# Antibody substitutions against a PPOX class F420-dependent oxidoreductase

Target, a PPOX class F420-dependent oxidoreductase from Actinomycetes: MNLDADLRRILDGTPIAHLATVLSDGAPHSVPVWIGTEGEHVVILTGPGSQKARNIRRDPRVAISLTPPDNPFMPVIIRGTVVEWVDGDAGWAIVDRIATKYIGGPYSRTDLRVVALIEPDQQSVG

Starting antibody Fv, numbered sequentially along each chain: VH: EVQLVESGGGLVQPGRSLRLSCAASGFTLNKYDMHWVRQAPGKGLEWVSGILAGLTSTDYADSVKGRFTISRDNAKNSLYLQMNSLRAEDTALYYCAKEPGYGGPGFLAIDYWGQGTLVTVSS VL: DIQMTQSPSSLSASVGDRVTITCRASQSISADLNWFQHKPGKAPKLLIYGASNLQSGVPSRFSGSGSGTDFTLTISSLQPEDFATYYCQQDYSSFGHTFGQGTKLEIK

In silico complex, binder last:
């Protein structure tokens, strides 16, 4: 599913997104994440040893909700599937691009980071 | 048939180095999360290190972090554990272990272990 | 690290007995709890994965239950070949898997 222009513009800004993943017993898990785009994918970055990463590796279905910083009454909702993990130099290029929009510079190398590429199957703005 | 064969164990003095190998057959090693787990004499099982399927991501138990390095050679279908600055408490039987590693609906678990290779660190 | 506490540390039982071993996690681990059987001189063997799923080739007398912090391995009718040490293990994250200290099961 291609990203709508309005959704892409919001994701390329600096919203705090809330990523939902599924625990091994079927219960929901939700954490705040930085978010962005790569081609027609929604992207998040995470530690490869994080609970969200383990959940996705078990069950790649995810949901994302956010409101744009300038409009807290405009819900943005995405459902999708993680289809690829990117690490190494290619992964860090995406990590640094996303970090730059949030904090103005590259991400610290003190912790491992990988990128999850999410193929959306539902998207809604407003 | 899935097989994991560890080698490279032996008697070594404290402060020295040793490299363990784990040769895999019957499956493509890079498609699975792989782990080293050890058992010291008279003790239980202790997770040592892991490397993620298809990724370069690795991590270590606090007791070995900075001294041990896990690695994978896909051409040889083999897993390695480089053990530097060895201590007496590193004396153990070291197992190579495989888990399913892939995403999708289901559970992940170590489903196969090698027979282990004994490392003895003694003056 | 997530600590796993097994009870009991050792246990004696007769053939035919129902045996129960418990495992407690220091935090919720959902259903990310596995049970292993370990006999001297052999590799550990997976019995139960995801708290309650019986691994292929494991006799149906073995069962597991629990979610969150408290988990149980049950052997419904103990057999002579079940003499072993049993370990629980959490794999809540892809790294930092921790094992319980083990339960040594001895046949009377």
């Amino acid at each position: 599913m291609n990203l709508d222009a309005d959704l892409r513009r919001i994701l390329d800004g600096t919203p705090i997104a809330h990523l939902a993943t599924v625990l091994s017993d079927g219960a929901p898990h939700s954490v705040p994440v930085w978010i962005g785009t790569e081609g027609e994918h929604v992207v998040i970055l995470t530690g490869p040893g994080s609970q969200k990463a383990r959940n996705i590796r078990r069950d790649p279905r995810v949901a994302i909700s956010l409101t744009p910083p300038d409009n807290p009454f405009m819900p943005v909702i995405i459902r999708g599937t993680v289809v690829e993990w990117v690490d190494g130099d290619a992964g860090w290029a995406i990590v640094d691009r996303i970090a730059t929009k949030y904090i103005g510079g590259p991400y610290s190398r003190t912790d491992l980071r990988v990128v999850a590429l999410i193929e959306p199957d539902q998207q809604s703005v407003g | 048939e899935v097989q994991l064969v560890e080698s490279g164990g032996g008697l070594v003095q404290p402060g020295r180095s040793l490299r363990l190998s784990c040769a895999a057959s019957g499956f493509t090693l890079n498609k699975y999360d792989m782990h080293w787990v050890r058992q010291a004499p008279g003790k239980g099982l202790e997770w040592v290190s892991g490397i993620l399927a298809g990724l370069t991501s690795t991590d270590y138990a606090d007791s070995v972090k900075g001294r041990f390095t896990i690695s994978r050679d896909n051409a040889k279908n083999s897993l390695y554990l480089q053990m530097n600055s060895l201590r007496a408490e590193d004396t153990a039987l070291y197992y190579c272990a495989k888990e399913p590693g892939y995403g999708g609906p289901g559970f992940l678990a170590i489903d196969y272990w090698g027979q282990g290779t004994l490392v003895t660190v003694s003056s | 690290d997530i600590q796993m506490t097994q009870s009991p540390s050792s246990l004696s039982a007769s053939v035919g007995d129902r045996v129960t071993i418990t495992c407690r996690a220091s935090q919720s681990i959902s259903a990310d709890l596995n049970w292993f059987q370990h006999k001297p001189g052999k590799a550990p063997k997976l019995l139960i994965y995801g708290a309650s799923n019986l691994q292929s080739g494991v006799p149906s007398r073995f069962s597991g239950s629990g979610s969150g912090t408290d988990f149980t391995l049950t052997i419904s009718s103990l057999q002579p070949e079940d003499f072993a040490t049993y370990y629980c293990q959490q794999d809540y994250s892809s790294f930092g898997h921790t094992f319980g200290q083990g339960t040594k099961l001895e046949i009377k």

All structures here are predicted, and every effect on binding is a computational judgment of the modelled interface rather than a measurement.

## Design 1

With heavy-chain Thr58Asn/Gly104Tyr, predicted affinity rises over the starting antibody, making this the running best. Neither new side chain does much directly: Asn58 grazes target Leu112 as threonine did, and Tyr104 brushes target Arg58 where glycine had no steady contact. The benefit may be indirect, since heavy-chain Ser57 gains hydrogen bonds to target Asp87.

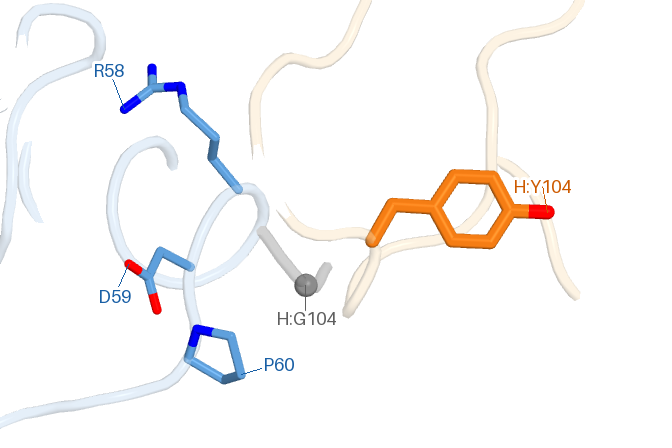
Heavy-chain Gly104Tyr with target Arg58, Asp59 and Pro60, showing the old side chain in gray, the new in orange and the target in blue. These views use one predicted model apiece and draw its polar contacts as dashes; the text counts only contacts that most of the models share.

## Design 2

Light-chain Asp32Gln/Tyr92Trp sends computed binding sharply down. Asp32 hydrogen-bonded to target Ser24 and formed a salt bridge with target Arg58. Neutral glutamine gives up those bonds for one to target Gln51. Trp92 stays against Gln51 and reaches target Leu23, so the lost charge pair is the likelier culprit.

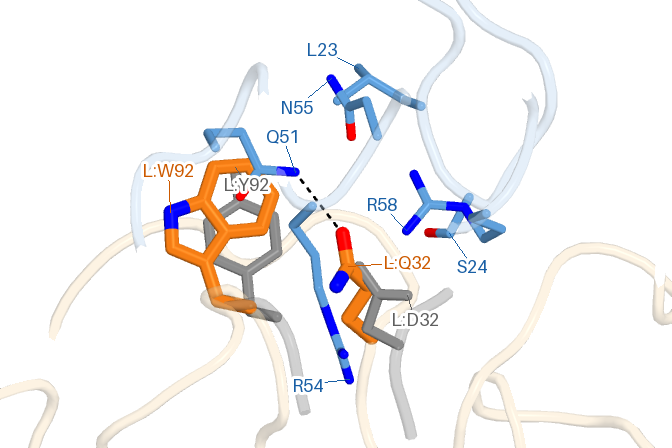
Light-chain Asp32Gln/Tyr92Trp near target Leu23, Ser24, Gln51 and Arg58.

## Design 3

Predicted affinity falls steeply with heavy-chain Leu108Glu and light-chain Asp91Gly/Ser94Gly. The antibody cannot be placed reliably, so only the old contacts offer clues. Leu108 lay against target Arg54, Arg57 and Arg58, Asp91 formed a salt bridge with Arg54, and Ser94 was peripheral. Adding a carboxylate near the arginines apparently cannot offset losing both the nonpolar contact and the existing charge pair.

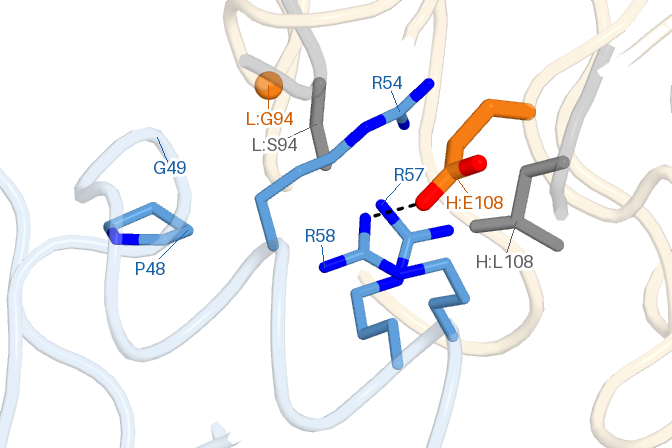
Heavy-chain Leu108Glu and light-chain Ser94Gly with target Pro48, Arg54, Arg57 and Arg58.

## Design 4

Heavy-chain Leu55Asn with light-chain Tyr92Asp brings a large fall in predicted affinity. Again the binding mode is uncertain. Leu55 rested on target Trp85 and Asp87, and Tyr92 on target Gln51. Smaller polar side chains probably cover these surfaces poorly.

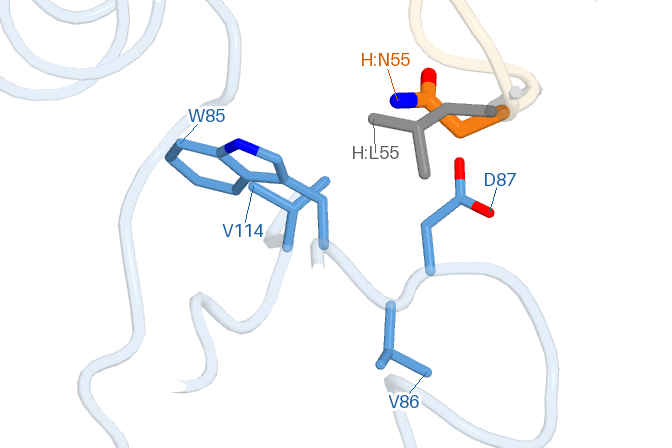
Heavy-chain Leu55Asn, laid onto the earlier pose, with target Trp85, Val86, Asp87 and Val114.

## Design 5

For heavy-chain Thr56Ser/Tyr104Gly and light-chain His97Tyr, computed binding goes far down. Ser56 keeps threonine's hydrogen bonds to target Asp87, and Tyr97 adds one to target Arg54. However, Gly104 makes no steady contact, heavy-chain Ser57 releases Asp87, and heavy-chain Phe107 leaves target Ser24. The threonine methyl or the tyrosine at 104 may help hold these loops in place.

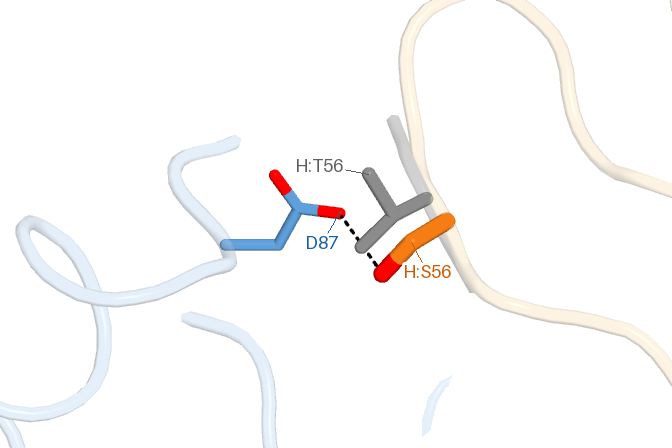
Heavy-chain Thr56Ser beside target Asp87.

## Design 6

Light-chain Ser30His/Tyr92Leu/Ser94Asn raises predicted affinity and becomes the running best. His30 loses serine's hydrogen bond to target Ser24, but still bonds to target Asp25 and now leans on target Leu23. Leu92 stays against target Gln51. Asn94 turns a marginal position into a bridge, hydrogen-bonding to both target Arg54 and the backbone of target Pro48. An amide suits that role, as it can both donate and accept, though its share of the gain is unknown.

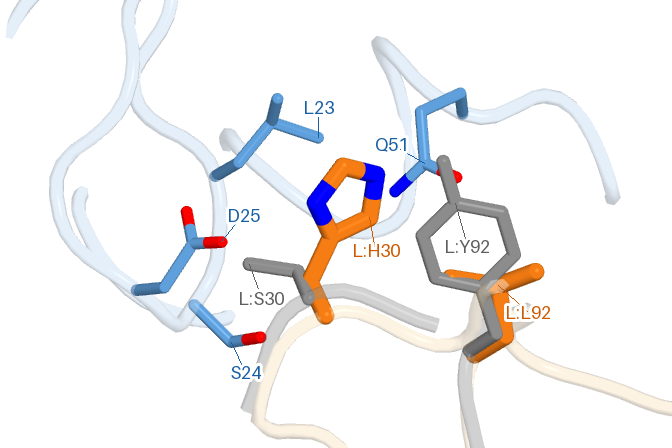
Light-chain Ser30His/Tyr92Leu with target Leu23, Ser24, Asp25 and Gln51.

## Design 7

Computed binding drops a long way with light-chain Leu92Tyr/Ser93Gln/Phe95Pro. The antibody shifts on the target. Tyr92 only skims target Gln51, Gln93 lacks serine's bond to the target Gly49 backbone, and Pro95 abandons the target Pro48–Gly49 surface that phenylalanine covered. Proline removes the aromatic ring and constrains the backbone, which may unseat CDR-L3.

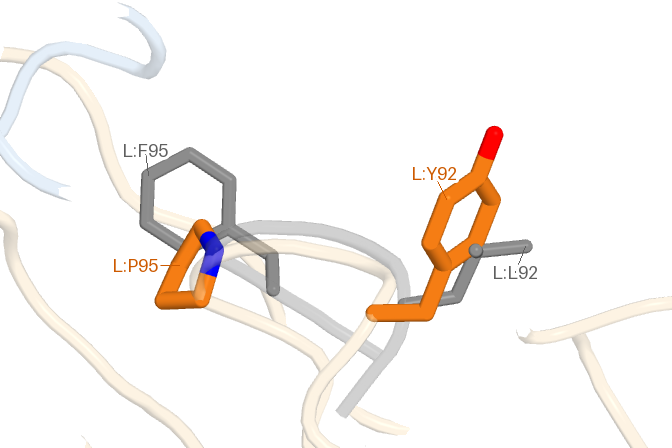
Light-chain Leu92Tyr/Phe95Pro, with the old antibody laid onto the new pose and no target residue near enough to draw.

## Design 8

Heavy-chain Leu55Ile/Leu108Arg lowers predicted affinity greatly. No dependable complex emerges. Arg108 would put a positive charge where leucine met target Arg54, Arg57 and Arg58, making repulsion plausible. Isoleucine's different branching may also spoil the fit of Leu55 against target Trp85, Val86 and Asp87.

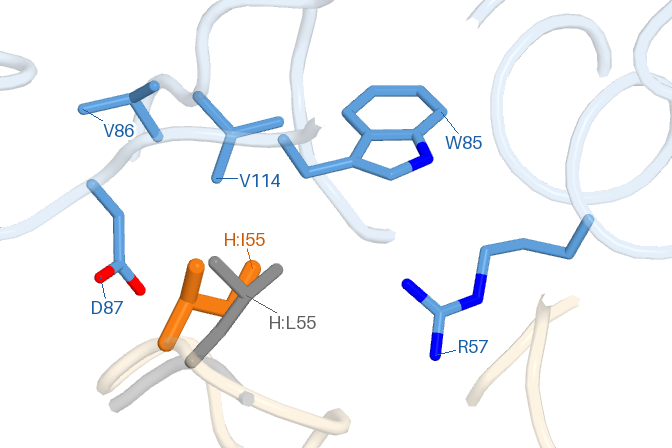
Heavy-chain Leu55Ile, laid onto the earlier pose, with target Arg57, Trp85, Val86 and Asp87.

## Design 9

With heavy-chain Tyr102Lys and light-chain Ser93Gln/His97Tyr, computed binding goes up, giving a new running best. Lys102, like the tyrosine, hardly meets target Arg57. Gln93 trades the bond to target Gly49 for contact with target Gln51, and Tyr97 hydrogen-bonds to target Arg54, which histidine only brushed. CDR-H3 also gains backbone hydrogen bonds, from heavy-chain Gly101 to target Arg57 and from heavy-chain Tyr104 to target Arg58. Both light-chain substitutions appeared earlier in poorer designs, so their companions evidently matter.

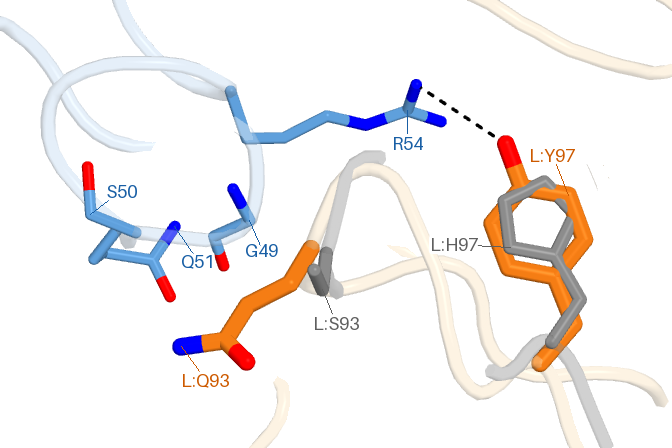
Light-chain Ser93Gln/His97Tyr with target Gly49, Ser50, Gln51 and Arg54.

## Design 10

Predicted affinity falls heavily for heavy-chain Leu108Ile with light-chain Phe95Leu. Ile108 keeps target Arg57 and Arg58 but misses Arg54, while Leu95 no longer holds target Pro48 and Gly49. Heavy-chain Leu55 also slips off target Trp85 and Val86. Both replacements are hydrophobic, which suggests that shape and reach matter at one or both sites.

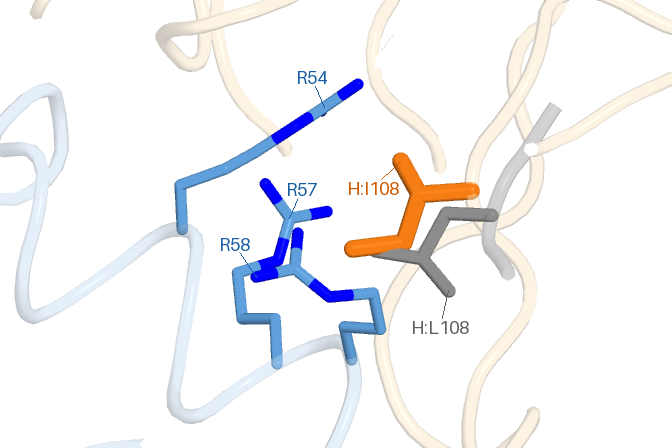
Heavy-chain Leu108Ile with target Arg54, Arg57 and Arg58.

## Design 11

Heavy-chain Glu99Leu with light-chain Tyr97Trp leaves computed binding about level, and the running best stands. Target Arg54 loses its salt bridge to Glu99 and its hydrogen bond to Tyr97, while gaining a bond to the heavy-chain Leu108 backbone. Several CDR-H3 backbone bonds to target Arg57 and Arg58 also vanish. The contacts do not explain why this costs so little.

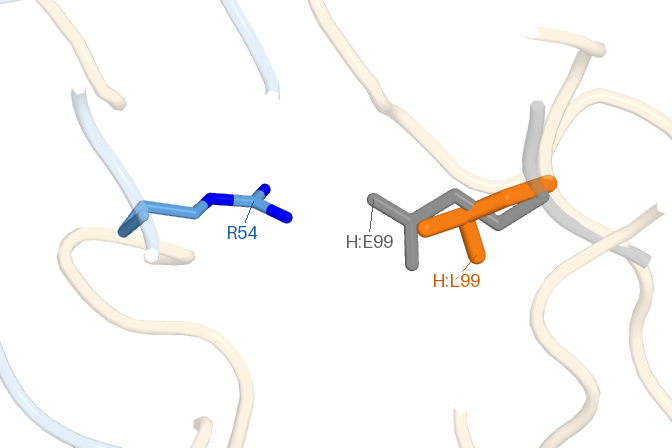
Heavy-chain Glu99Leu beside target Arg54.

## Design 12

Computed binding goes down with heavy-chain Asn58Tyr and light-chain His30Asn. Tyr58 remains at the fringe of target Leu112. Asn30 still meets target Leu23 and Asp25 but lacks histidine's hydrogen bond to Asp25, perhaps through shorter reach. Heavy-chain Tyr104 also loses contact with target Asp59 and Pro60.

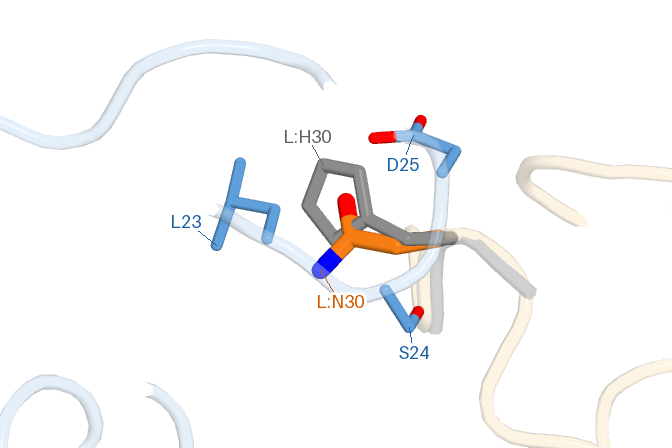
Light-chain His30Asn with target Leu23, Ser24 and Asp25.

## Design 13

Heavy-chain Ser57Tyr together with light-chain Leu92Tyr lowers predicted affinity. Tyr57 covers target Pro48 and Gly49 but forfeits serine's hydrogen bonds to target Asp87, and heavy-chain Leu55 leaves target Trp85 and Val86. Tyr92 touches target Gln51 without the backbone bond that Leu92 makes in the running best. The ring at 57 may crowd CDR-H2 off its strand.

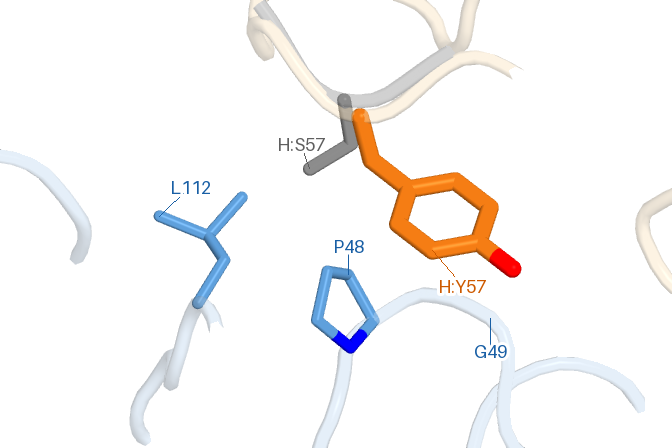
Heavy-chain Ser57Tyr with target Pro48, Gly49 and Leu112, the old antibody laid onto the new pose.

## Design 14

A large drop in computed binding follows heavy-chain Leu55Pro and light-chain Ala31Leu/Leu92Ile. Pro55 keeps target Trp85 but exchanges Val86 and Asp87 for Pro48 and Val114, and heavy-chain Ser57 loses its bonds to target Asp87. Leu31 reproduces alanine's contacts with target Ser24 and Asp25, while Ile92 retains only the backbone bond to target Gln51. A distorted CDR-H2 is a reasonable suspect.

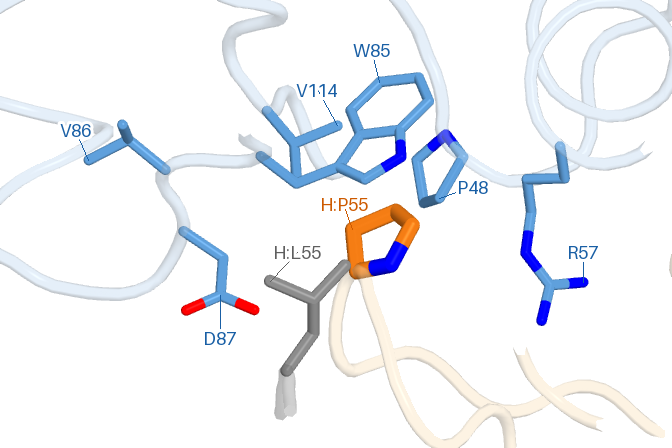
Heavy-chain Leu55Pro with target Pro48, Trp85, Val86, Asp87 and Val114.

## Design 15

With heavy-chain Leu55Tyr/Gly101Tyr, predicted affinity falls markedly. Tyr55 leaves target Trp85 and Val86 for Pro48, Leu112 and Val114, and heavy-chain Thr56 loses its hydrogen bonds to target Asp87. Tyr101 replaces glycine's backbone bond to target Arg57 with contacts along Arg57 and Arg58. The larger rings find new surface, but seemingly at the expense of the CDR-H2 anchor.

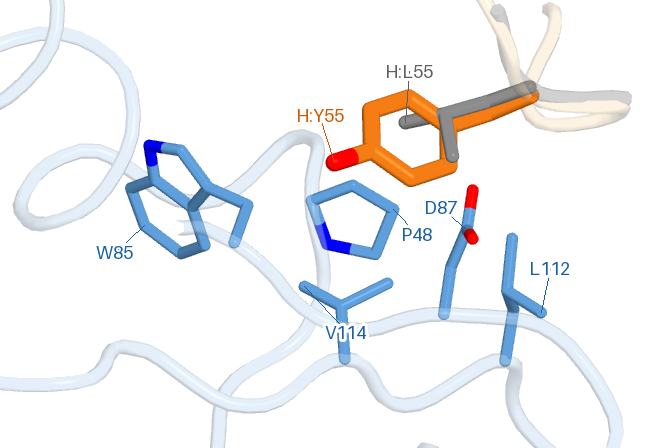
Heavy-chain Leu55Tyr with target Pro48, Trp85, Asp87, Leu112 and Val114, the old antibody laid onto the new pose.

## The best design and what the target favors

Design 9 is the best overall, with a confidently modelled interface and predicted affinity far above the start. It carries heavy-chain Thr58Asn/Tyr102Lys/Gly104Tyr and light-chain Ser30His/Tyr92Leu/Ser93Gln/Ser94Asn/His97Tyr.

Final sequence: VH: EVQLVESGGGLVQPGRSLRLSCAASGFTLNKYDMHWVRQAPGKGLEWVSGILAGLTSNDYADSVKGRFTISRDNAKNSLYLQMNSLRAEDTALYYCAKEPGKGYPGFLAIDYWGQGTLVTVSS VL: DIQMTQSPSSLSASVGDRVTITCRASQSIHADLNWFQHKPGKAPKLLIYGASNLQSGVPSRFSGSGSGTDFTLTISSLQPEDFATYYCQQDLQNFGYTFGQGTKLEIK

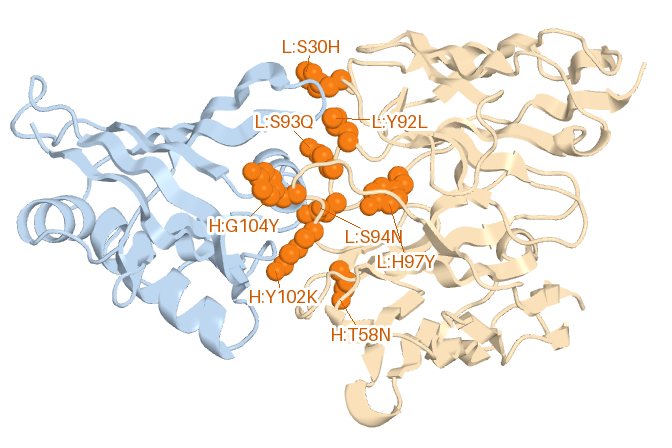
The final complex, with the target pale blue, the antibody pale orange and side chains that differ from the start as orange spheres.

Every design changed several residues, so preferences at single positions are inferences. Around the target's helical Arg54, Arg57 and Arg58, the predictions favor carboxylates at light-chain 32 and 91 and heavy-chain 33, leucine at heavy-chain 108, and a hydrogen-bonding amide at light-chain 94. Heavy-chain Tyr104 extends this patch to target Asp59, Pro60 and Arg61. Heavy-chain Glu99 and light-chain Tyr97 also engage Arg54 but appear replaceable.

At the target's Trp85–Asp87 stretch, they favor heavy-chain Leu55 followed by the small hydroxyl side chains of Thr56 and Ser57. On the light chain, they favor an aromatic Phe95 over target Pro48 and Gly49, Leu92 against target Gln51, and a hydrogen-bonding His30 at target Asp25.

The predictions argue against charge at heavy-chain 108, removing the acids at light-chain 32 or 91, and added bulk or proline in CDR-H2. Even conservative replacements of heavy-chain Leu55, heavy-chain Leu108 or light-chain Phe95 appear only in designs with much weaker predicted binding.